The binder covers a mostly helical surface of a bacterial DUF4242 domain-containing protein, together with the loops beside it. It is a nanobody (VHH), and it meets this surface with its three variable loops, CDR1, CDR2 and CDR3, and part of its framework. All structures and effects described here are computed, and none has been confirmed by experiment.

Target sequence: MSYFVVQRDLPGITPDQLTGAGLRAKTCAAEMSQEGQPLRWLRSYFLPEKEQTHCYFEGPNIEAVKELNQRAQIPFSSIFEVQELTPEVV

Starting nanobody: EVQLVESGGGLVQPGGSLTLSCAASGSTSSIDTMAWYRQAPGKKRELVAGIDSRGGTVYMDSVKGRFTISRDNAKNSVYLQMNSLRAEDTAVYYCAAIDYHGRWDIYWGQGTLVTVSS

This is the structural model for those sequences.
Amino acid sequence: MSYFVVQRDLPGITPDQLTGAGLRAKTCAAEMSQEGQPLRWLRSYFLPEKEQTHCYFEGPNIEAVKELNQRAQIPFSSIFEVQELTPEVV
Amino acid sequence: EVQLVESGGGLVQPGGSLTLSCAASGSTSSIDTMAWYRQAPGKKRELVAGIDSRGGTVYMDSVKGRFTISRDNAKNSVYLQMNSLRAEDTAVYYCAAIDYHGRWDIYWGQGTLVTVSS
Repeated sequence: MSYFVVQRDLPGITPDQLTGAGLRAKTCAAEMSQEGQPLRWLRSYFLPEKEQTHCYFEGPNIEAVKELNQRAQIPFSSIFEVQELTPEVV
Repeated sequence: EVQLVESGGGLVQPGGSLTLSCAASGSTSSIDTMAWYRQAPGKKRELVAGIDSRGGTVYMDSVKGRFTISRDNAKNSVYLQMNSLRAEDTAVYYCAAIDYHGRWDIYWGQGTLVTVSS
């Protein structure tokens, strides 16, 4: 299991639309986990000045994260693997 | 435009059961995900359960094992079976639906009150 960041450009997106996208991502991740591809949406940051989201997932591989976003029909500009650093582990 | 009509709320004793229903009408062809949210007085609206058209479900932790979400795609309807109800489940329950072709616009019903009281 690895961590991934999905970056998205969402010009003009509203708070209600962010809620709707989030709910869709939750249900699609649950569906894929039930199909044997364990995915978890960990958190997202919305950057209001840039109108972008940075969305963090835990999953088996990058292809699963890409499939989640394609199934959810949520646009993204990039997906790449990340490693978590927290104050507790440094 | 999508319209959502909830039903099934009411007064129930602790440990009792209720079934909430929500029917979607209007431009429903692009609706994929339906959900139940709830809002207690003075609290933020929170997701209770969600279901997509393929049967994927999510639940908040406090309702897992007690509540079951289901849907009838032919009727564009979603249901919430609520068992083992507790006082903290008292809230207005809102049906929600997402149009995935319209930038995830979320549509809300008017709400149905559930009161769990002795």

Residues are numbered sequentially along each chain, not by an antibody scheme. Each candidate makes one edit to the template, the best nanobody so far, and is compared with it.

## Candidate 1: I51V

I51V shortens a CDR2 side chain that only grazes target T27. The modelled interaction stays about the same, and the starting design remains the template. V51 has no consistent contact with the target, so the lost methyl group probably contributes little.

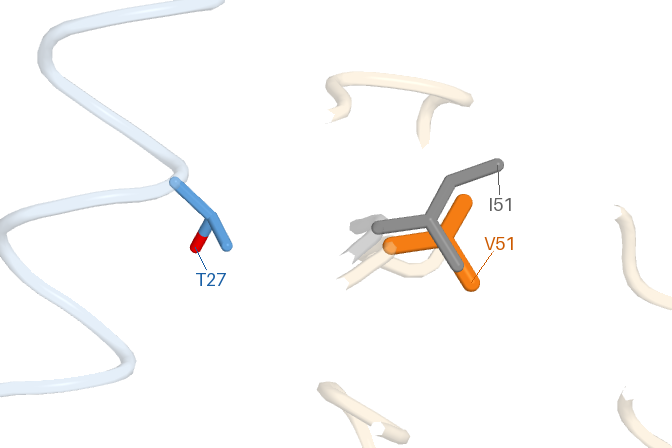
I51V near target T27, with the old side chain in gray, the new one in orange and target residues in blue. Here and below, any dashes link polar atoms that lie close in one sampled model; the text follows the consensus of the predictions, so the two can differ.

## Candidate 2: W104M

W104M replaces the CDR3 tryptophan that lies against a nonpolar patch formed by target I13, G20, A21, I74 and P75. The edit is computed to be roughly neutral and is not kept. M104 rests against target A21 and R24, suggesting that a flexible, nonpolar chain can compensate for the ring by finding a different fit.

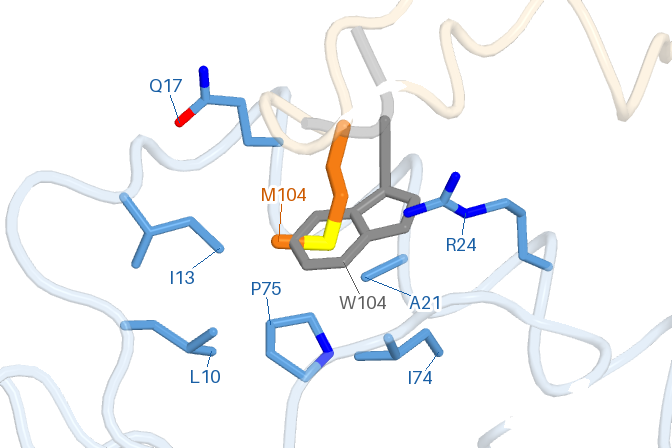
W104M with target residues including I13, A21, R24, I74 and P75.

## Candidate 3: I106K

In CDR3, I106K puts lysine in place of an isoleucine that leans on target D16. The modelled interaction gets stronger, and the edit enters the template. K106 hydrogen-bonds to target T19 and lies along T19 and G20. Elsewhere, binder D52 gains contact with target E31, while binder A35 loses its packing with target L23. Lysine probably suits this polar spot because it combines a carbon chain with a tip that donates hydrogen bonds.

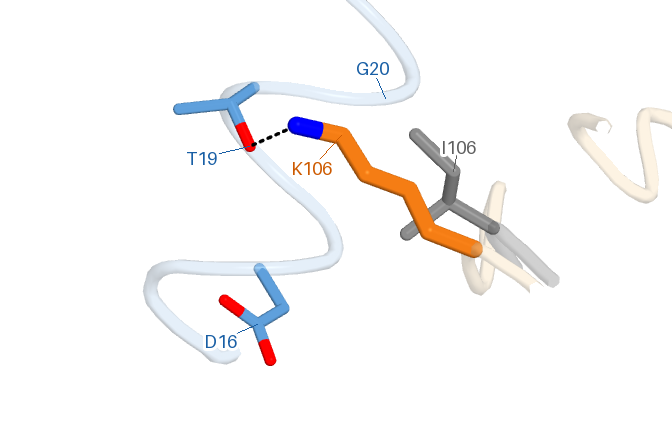
I106K beside target D16, T19 and G20.

## Candidate 4: W104K

W104K substitutes lysine for the CDR3 tryptophan covering target I13, G20, A21, I74 and P75. It is computed to be strongly unfavorable, so W104 stays. The nanobody can no longer be placed reliably on the target. A likely cause is the cost of burying a charge against a nonpolar patch.

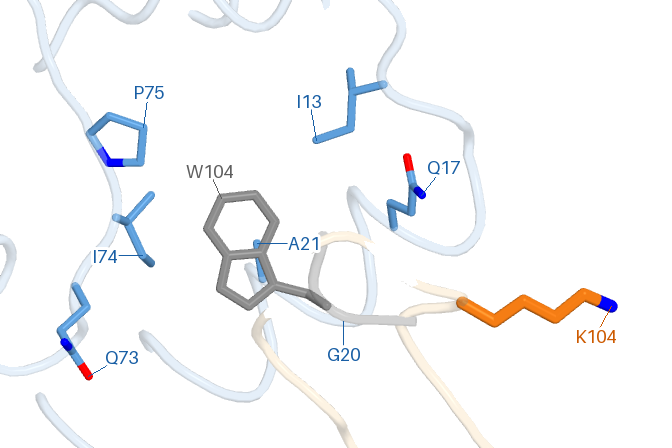
W104K laid onto the template's pose, with target I13, G20, A21, I74 and P75.

## Candidate 5: W104L

W104L exchanges the same tryptophan, on the same nonpolar patch, for leucine. The modelled interaction gets much weaker, and the edit is dropped. No dependable bound arrangement emerges. Since methionine is tolerated in the starting design, nonpolar character alone seems insufficient: short, branched leucine may lack both the breadth of tryptophan and the flexible reach of methionine.

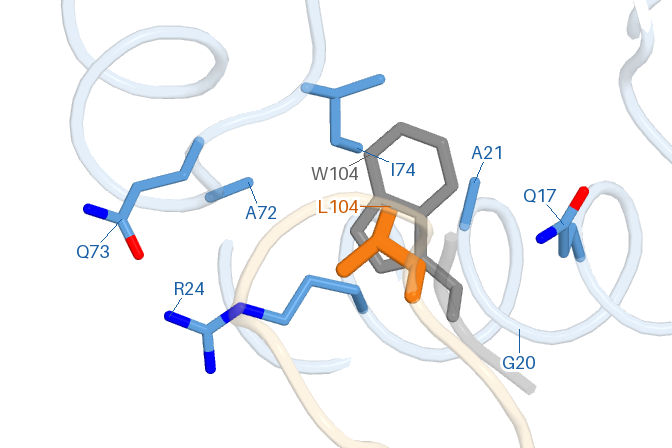
W104L among target residues including G20, A21, R24 and I74.

## Candidate 6: G56K

G56K adds a long, positive side chain to a CDR2 glycine that lightly brushes target T27 and E31. The edit is computed to be highly unfavorable and is set aside. The complex is too uncertain for its contacts to be read. Lysine may disturb the loop or its charge balance, since binder R54 is close by.

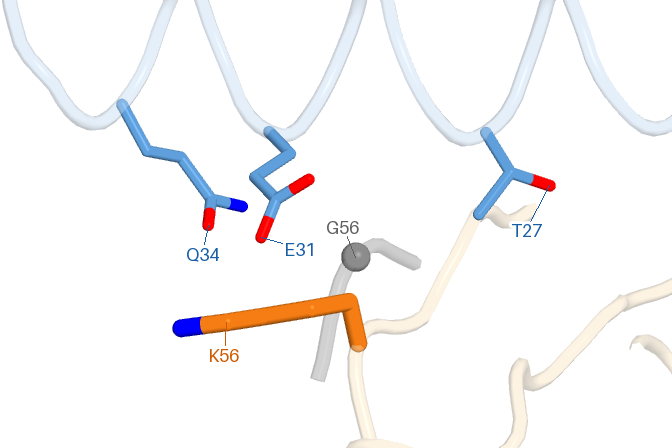
G56K near target T27, E31 and Q34.

## Candidate 7: V58W

Binder V58, in CDR2, sits against K26 and T27 on a target helix, and V58W greatly enlarges it. The modelled interaction gets far weaker, so the template keeps valine. The prediction does not settle on a binding geometry, plausibly because the ring is too large for the space beside the helix.

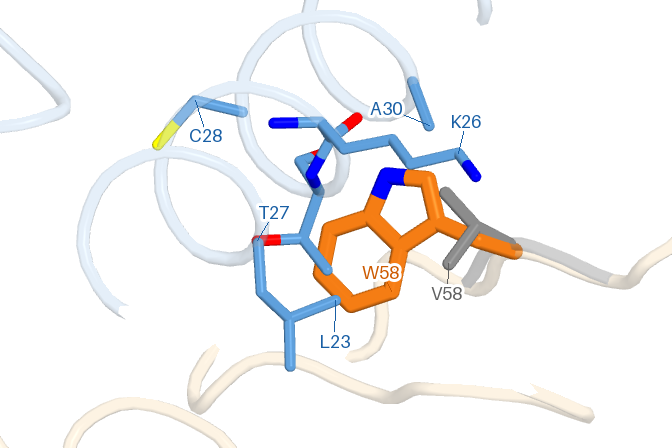
V58W superimposed on the template's pose, with target L23, K26, T27 and A30.

## Candidate 8: V58G

V58G removes the side chain that meets target K26 and T27. This is computed to be very unfavorable, and V58 is retained. The nanobody's placement becomes uncertain. Glycine probably leaves a gap and loosens the backbone, which together with the tryptophan result suggests a need for intermediate size.

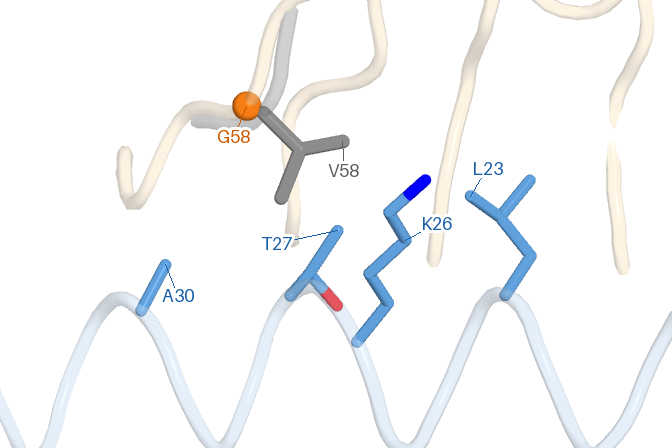
V58G laid onto the template's pose, with target L23, K26, T27 and A30.

## Candidate 9: G56Y

G56Y places an aromatic ring on the CDR2 glycine that skims target T27 and E31. The modelled interaction is essentially unchanged, and the template stays as it is. Y56 lies against target E31 and Q34, but binder D52 loses its packing with target E31, as does binder K106 with target G20. Gains and losses may cancel. Room for tyrosine also implies that bulk alone does not explain the G56K result.

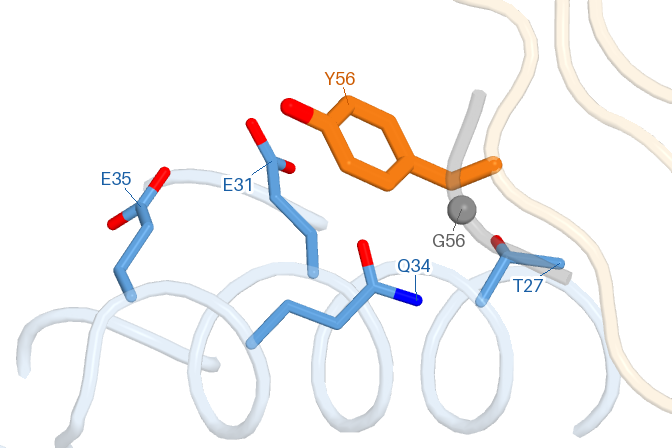
G56Y beside target T27, E31, Q34 and E35.

## Candidate 10: R103E

R103E reverses the charge of a CDR3 arginine that hydrogen-bonds to the backbone of target P11 and rests on target Q17. The modelled interaction gets much weaker, and R103 stays. No trustworthy complex is predicted. Glutamate cannot donate a hydrogen bond to a backbone carbonyl and has less reach, so it probably loses the link to this target loop.

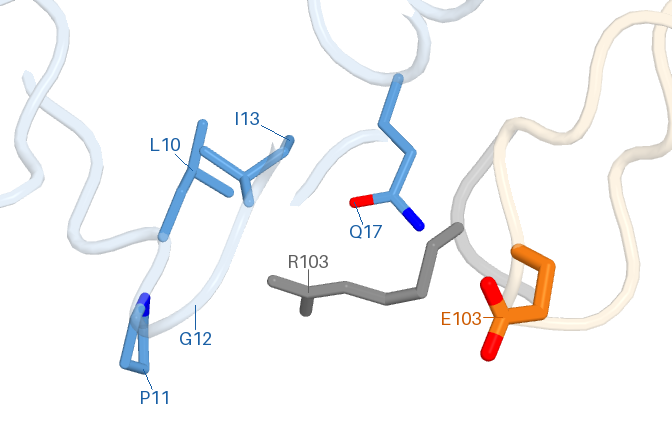
R103E overlaid on the template's pose, with target P11, G12, I13 and Q17.

## Candidate 11: D105T

Binder D105, in CDR3, lies against target Q17 and hydrogen-bonds to it, and D105T makes this position neutral. The edit is computed to be favorable and is carried forward. T105 keeps the hydrogen bond without the packing, so the contacts do not explain the gain. One possibility is that removing a negative charge helps near target D16.

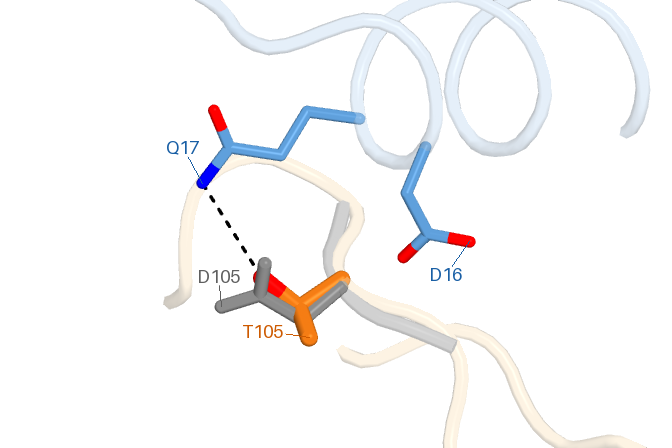
D105T next to target D16 and Q17.

## Candidate 12: A35R

A35R turns a small CDR1 residue, in marginal contact with target L23, into arginine. It is computed to be strongly unfavorable, and alanine remains. The bound arrangement is no longer well defined. Binder residues such as L47 and I98 also gather around target L23, probably leaving little room or solvent for a large, charged group.

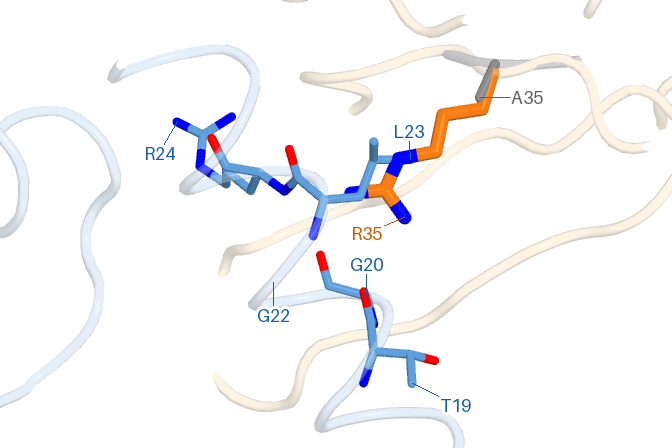
A35R laid onto the template's pose, with target T19, G20, L23 and R24.

## Candidate 13: R54Y

R54Y replaces a CDR2 arginine that lies against target E31 and forms a salt bridge with it. The modelled interaction gets far weaker, so the edit is discarded. The variant has no reliable position on the target. The likely loss is the positive charge, which tyrosine cannot offer to this acidic stretch of helix.

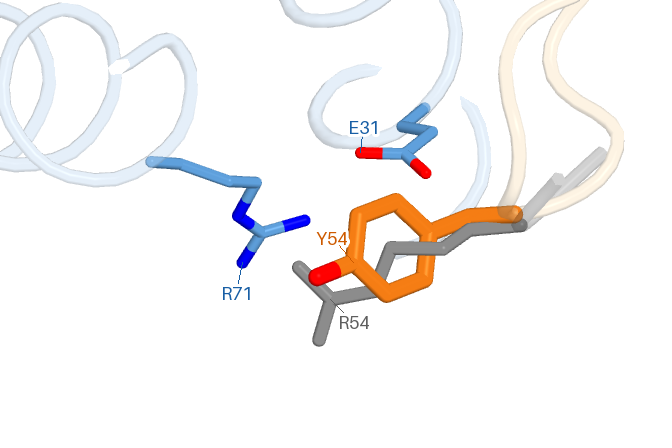
R54Y superimposed on the template's pose, with target E31 and R71.

## Candidate 14: T57I

T57I swaps a CDR2 threonine at the fringe of target A30 and Q34 for isoleucine. The modelled interaction gets stronger, and I57 joins the template. Its own contact with those residues remains faint, but binder Y37 now meets target L23, and binder R54 meets target R71. The benefit may therefore be indirect, through a small shift in how the nanobody sits.

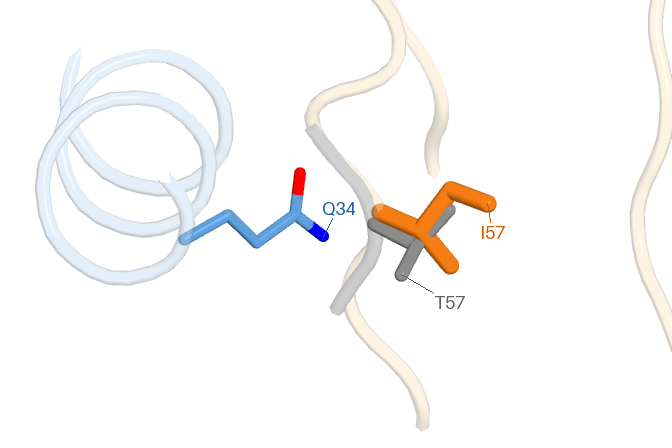
T57I near target Q34.

## Candidate 15: D52S

D52S changes a CDR2 aspartate that hydrogen-bonds to target T27 and presses against T27 and E31, bringing like charges together. The edit is computed to be favorable and is kept. S52 stays against target E31 and now hydrogen-bonds to it. Trading repulsion for a hydrogen bond probably accounts for the gain, even though binder D32 now comes close to the same glutamate.

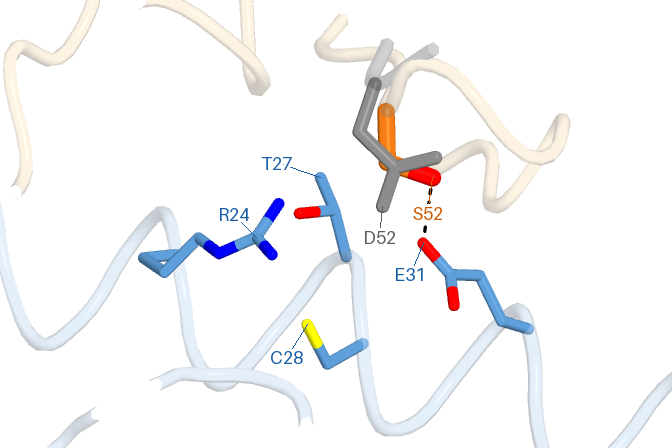
D52S with target R24, T27, C28 and E31.

## Candidate 16: R54D

R54D reverses the charge of binder R54, which in this template contacts target E31, forms a salt bridge with target E35 and lies near the positive target R71. The modelled interaction gets much weaker, and arginine is retained. No clear binding geometry remains. As with tyrosine, the salt bridge is presumably lost, and aspartate may also repel the target's glutamates.

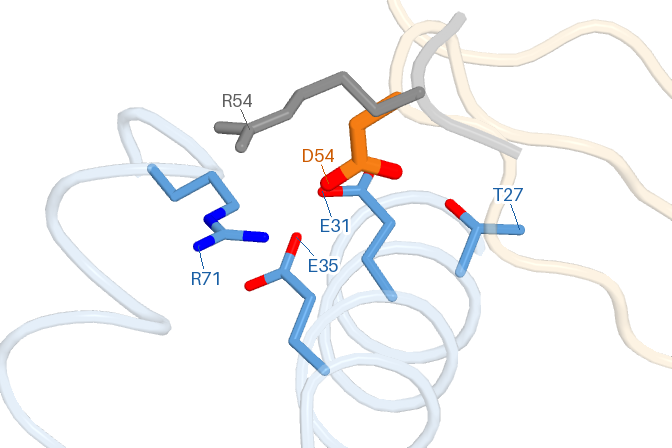
R54D among target T27, E31, E35 and R71.

## Candidate 17: K106I

K106I restores the starting residue in CDR3. The template's lysine forms a salt bridge and backbone-mediated hydrogen bonds with target D16, hydrogen-bonds to target T19 and lies along T19 and G20. The reversal is computed to be unfavorable, so K106 stays. I106 only rests on target T19, and hydrogen bonds from binder T33 to target R24 and from binder T105 to target Q17 disappear. Lysine's polar contacts appear to steady the wider interface.

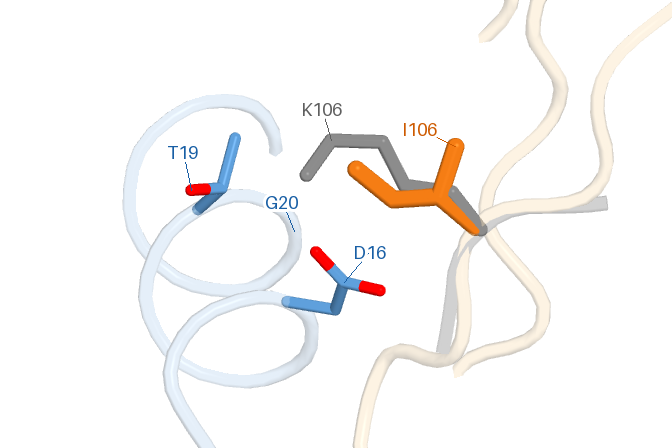
K106I beside target D16, T19 and G20.

## Candidate 18: I51R

I51R introduces arginine at the CDR2 position that just reaches target T27. The modelled interaction gets weaker, and the template keeps I51. R51 has equally little contact with target T27, while binder T33 loses its hydrogen bond to target R24. Since valine is tolerated here, a compact nonpolar residue may serve mainly to support the nanobody's own loops.

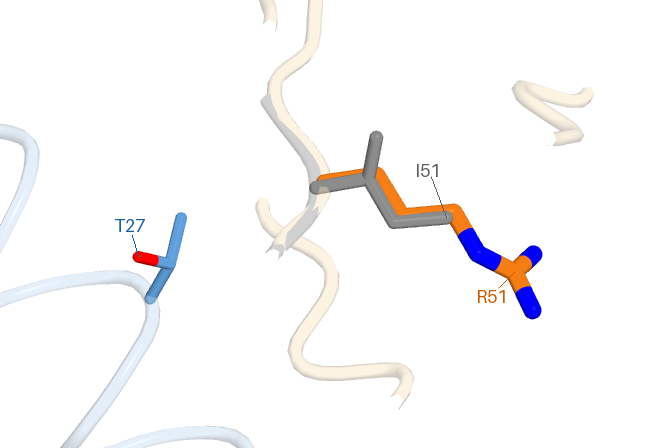
I51R near target T27.

## The resulting design

The best design overall is candidate 15, which carries D52S, T57I, D105T and I106K. Its modelled interaction is far stronger than that of the starting nanobody, and its interface is predicted with confidence.

Final nanobody: EVQLVESGGGLVQPGGSLTLSCAASGSTSSIDTMAWYRQAPGKKRELVAGISSRGGIVYMDSVKGRFTISRDNAKNSVYLQMNSLRAEDTAVYYCAAIDYHGRWTKYWGQGTLVTVSS

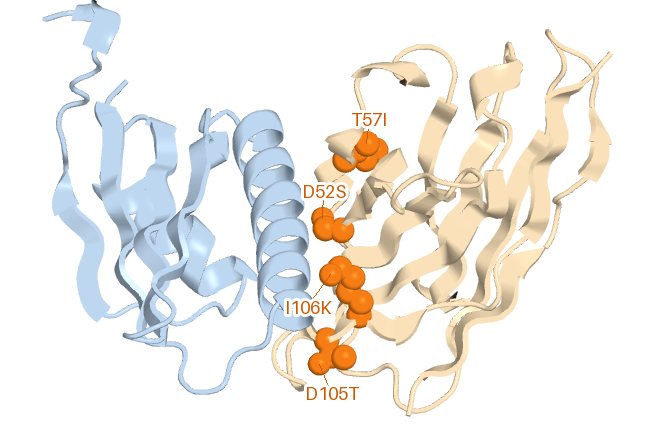
The whole final complex, with the target in pale blue, the binder in pale orange and the side chains that differ from the start as orange spheres.

## What the target wants from a binder

The predictions favor a nonpolar center with matched polar groups on either side. In the center, binder W104 covers target L10, I13, G20, A21, I74 and P75, and only methionine among the substitutes tried holds level with it. Binder T33, Y37, L47 and I98 surround target L23, although these positions are not varied. Nearby, the binder does best with a small residue at 35 and a medium-sized one at 58.

Toward target P11, D16, Q17 and T19, the predictions favor long, positive hydrogen-bond donors at binder 103 and 106, with neutral threonine at 105. Toward target E31 and E35, they favor arginine at binder 54 and a small, neutral donor at 52. Isoleucine is preferred to threonine at binder 57, apparently for indirect reasons.

The binder choices predicted to weaken binding are acidic residues at 52, 54, 103 or 105, tyrosine at 54, lysine or leucine at 104, isoleucine at 106, and either extreme of size at 58. Positive charge appears useful only where it has a suitable partner, since adding it at 35, 51 or 56 is also computed to be unfavorable.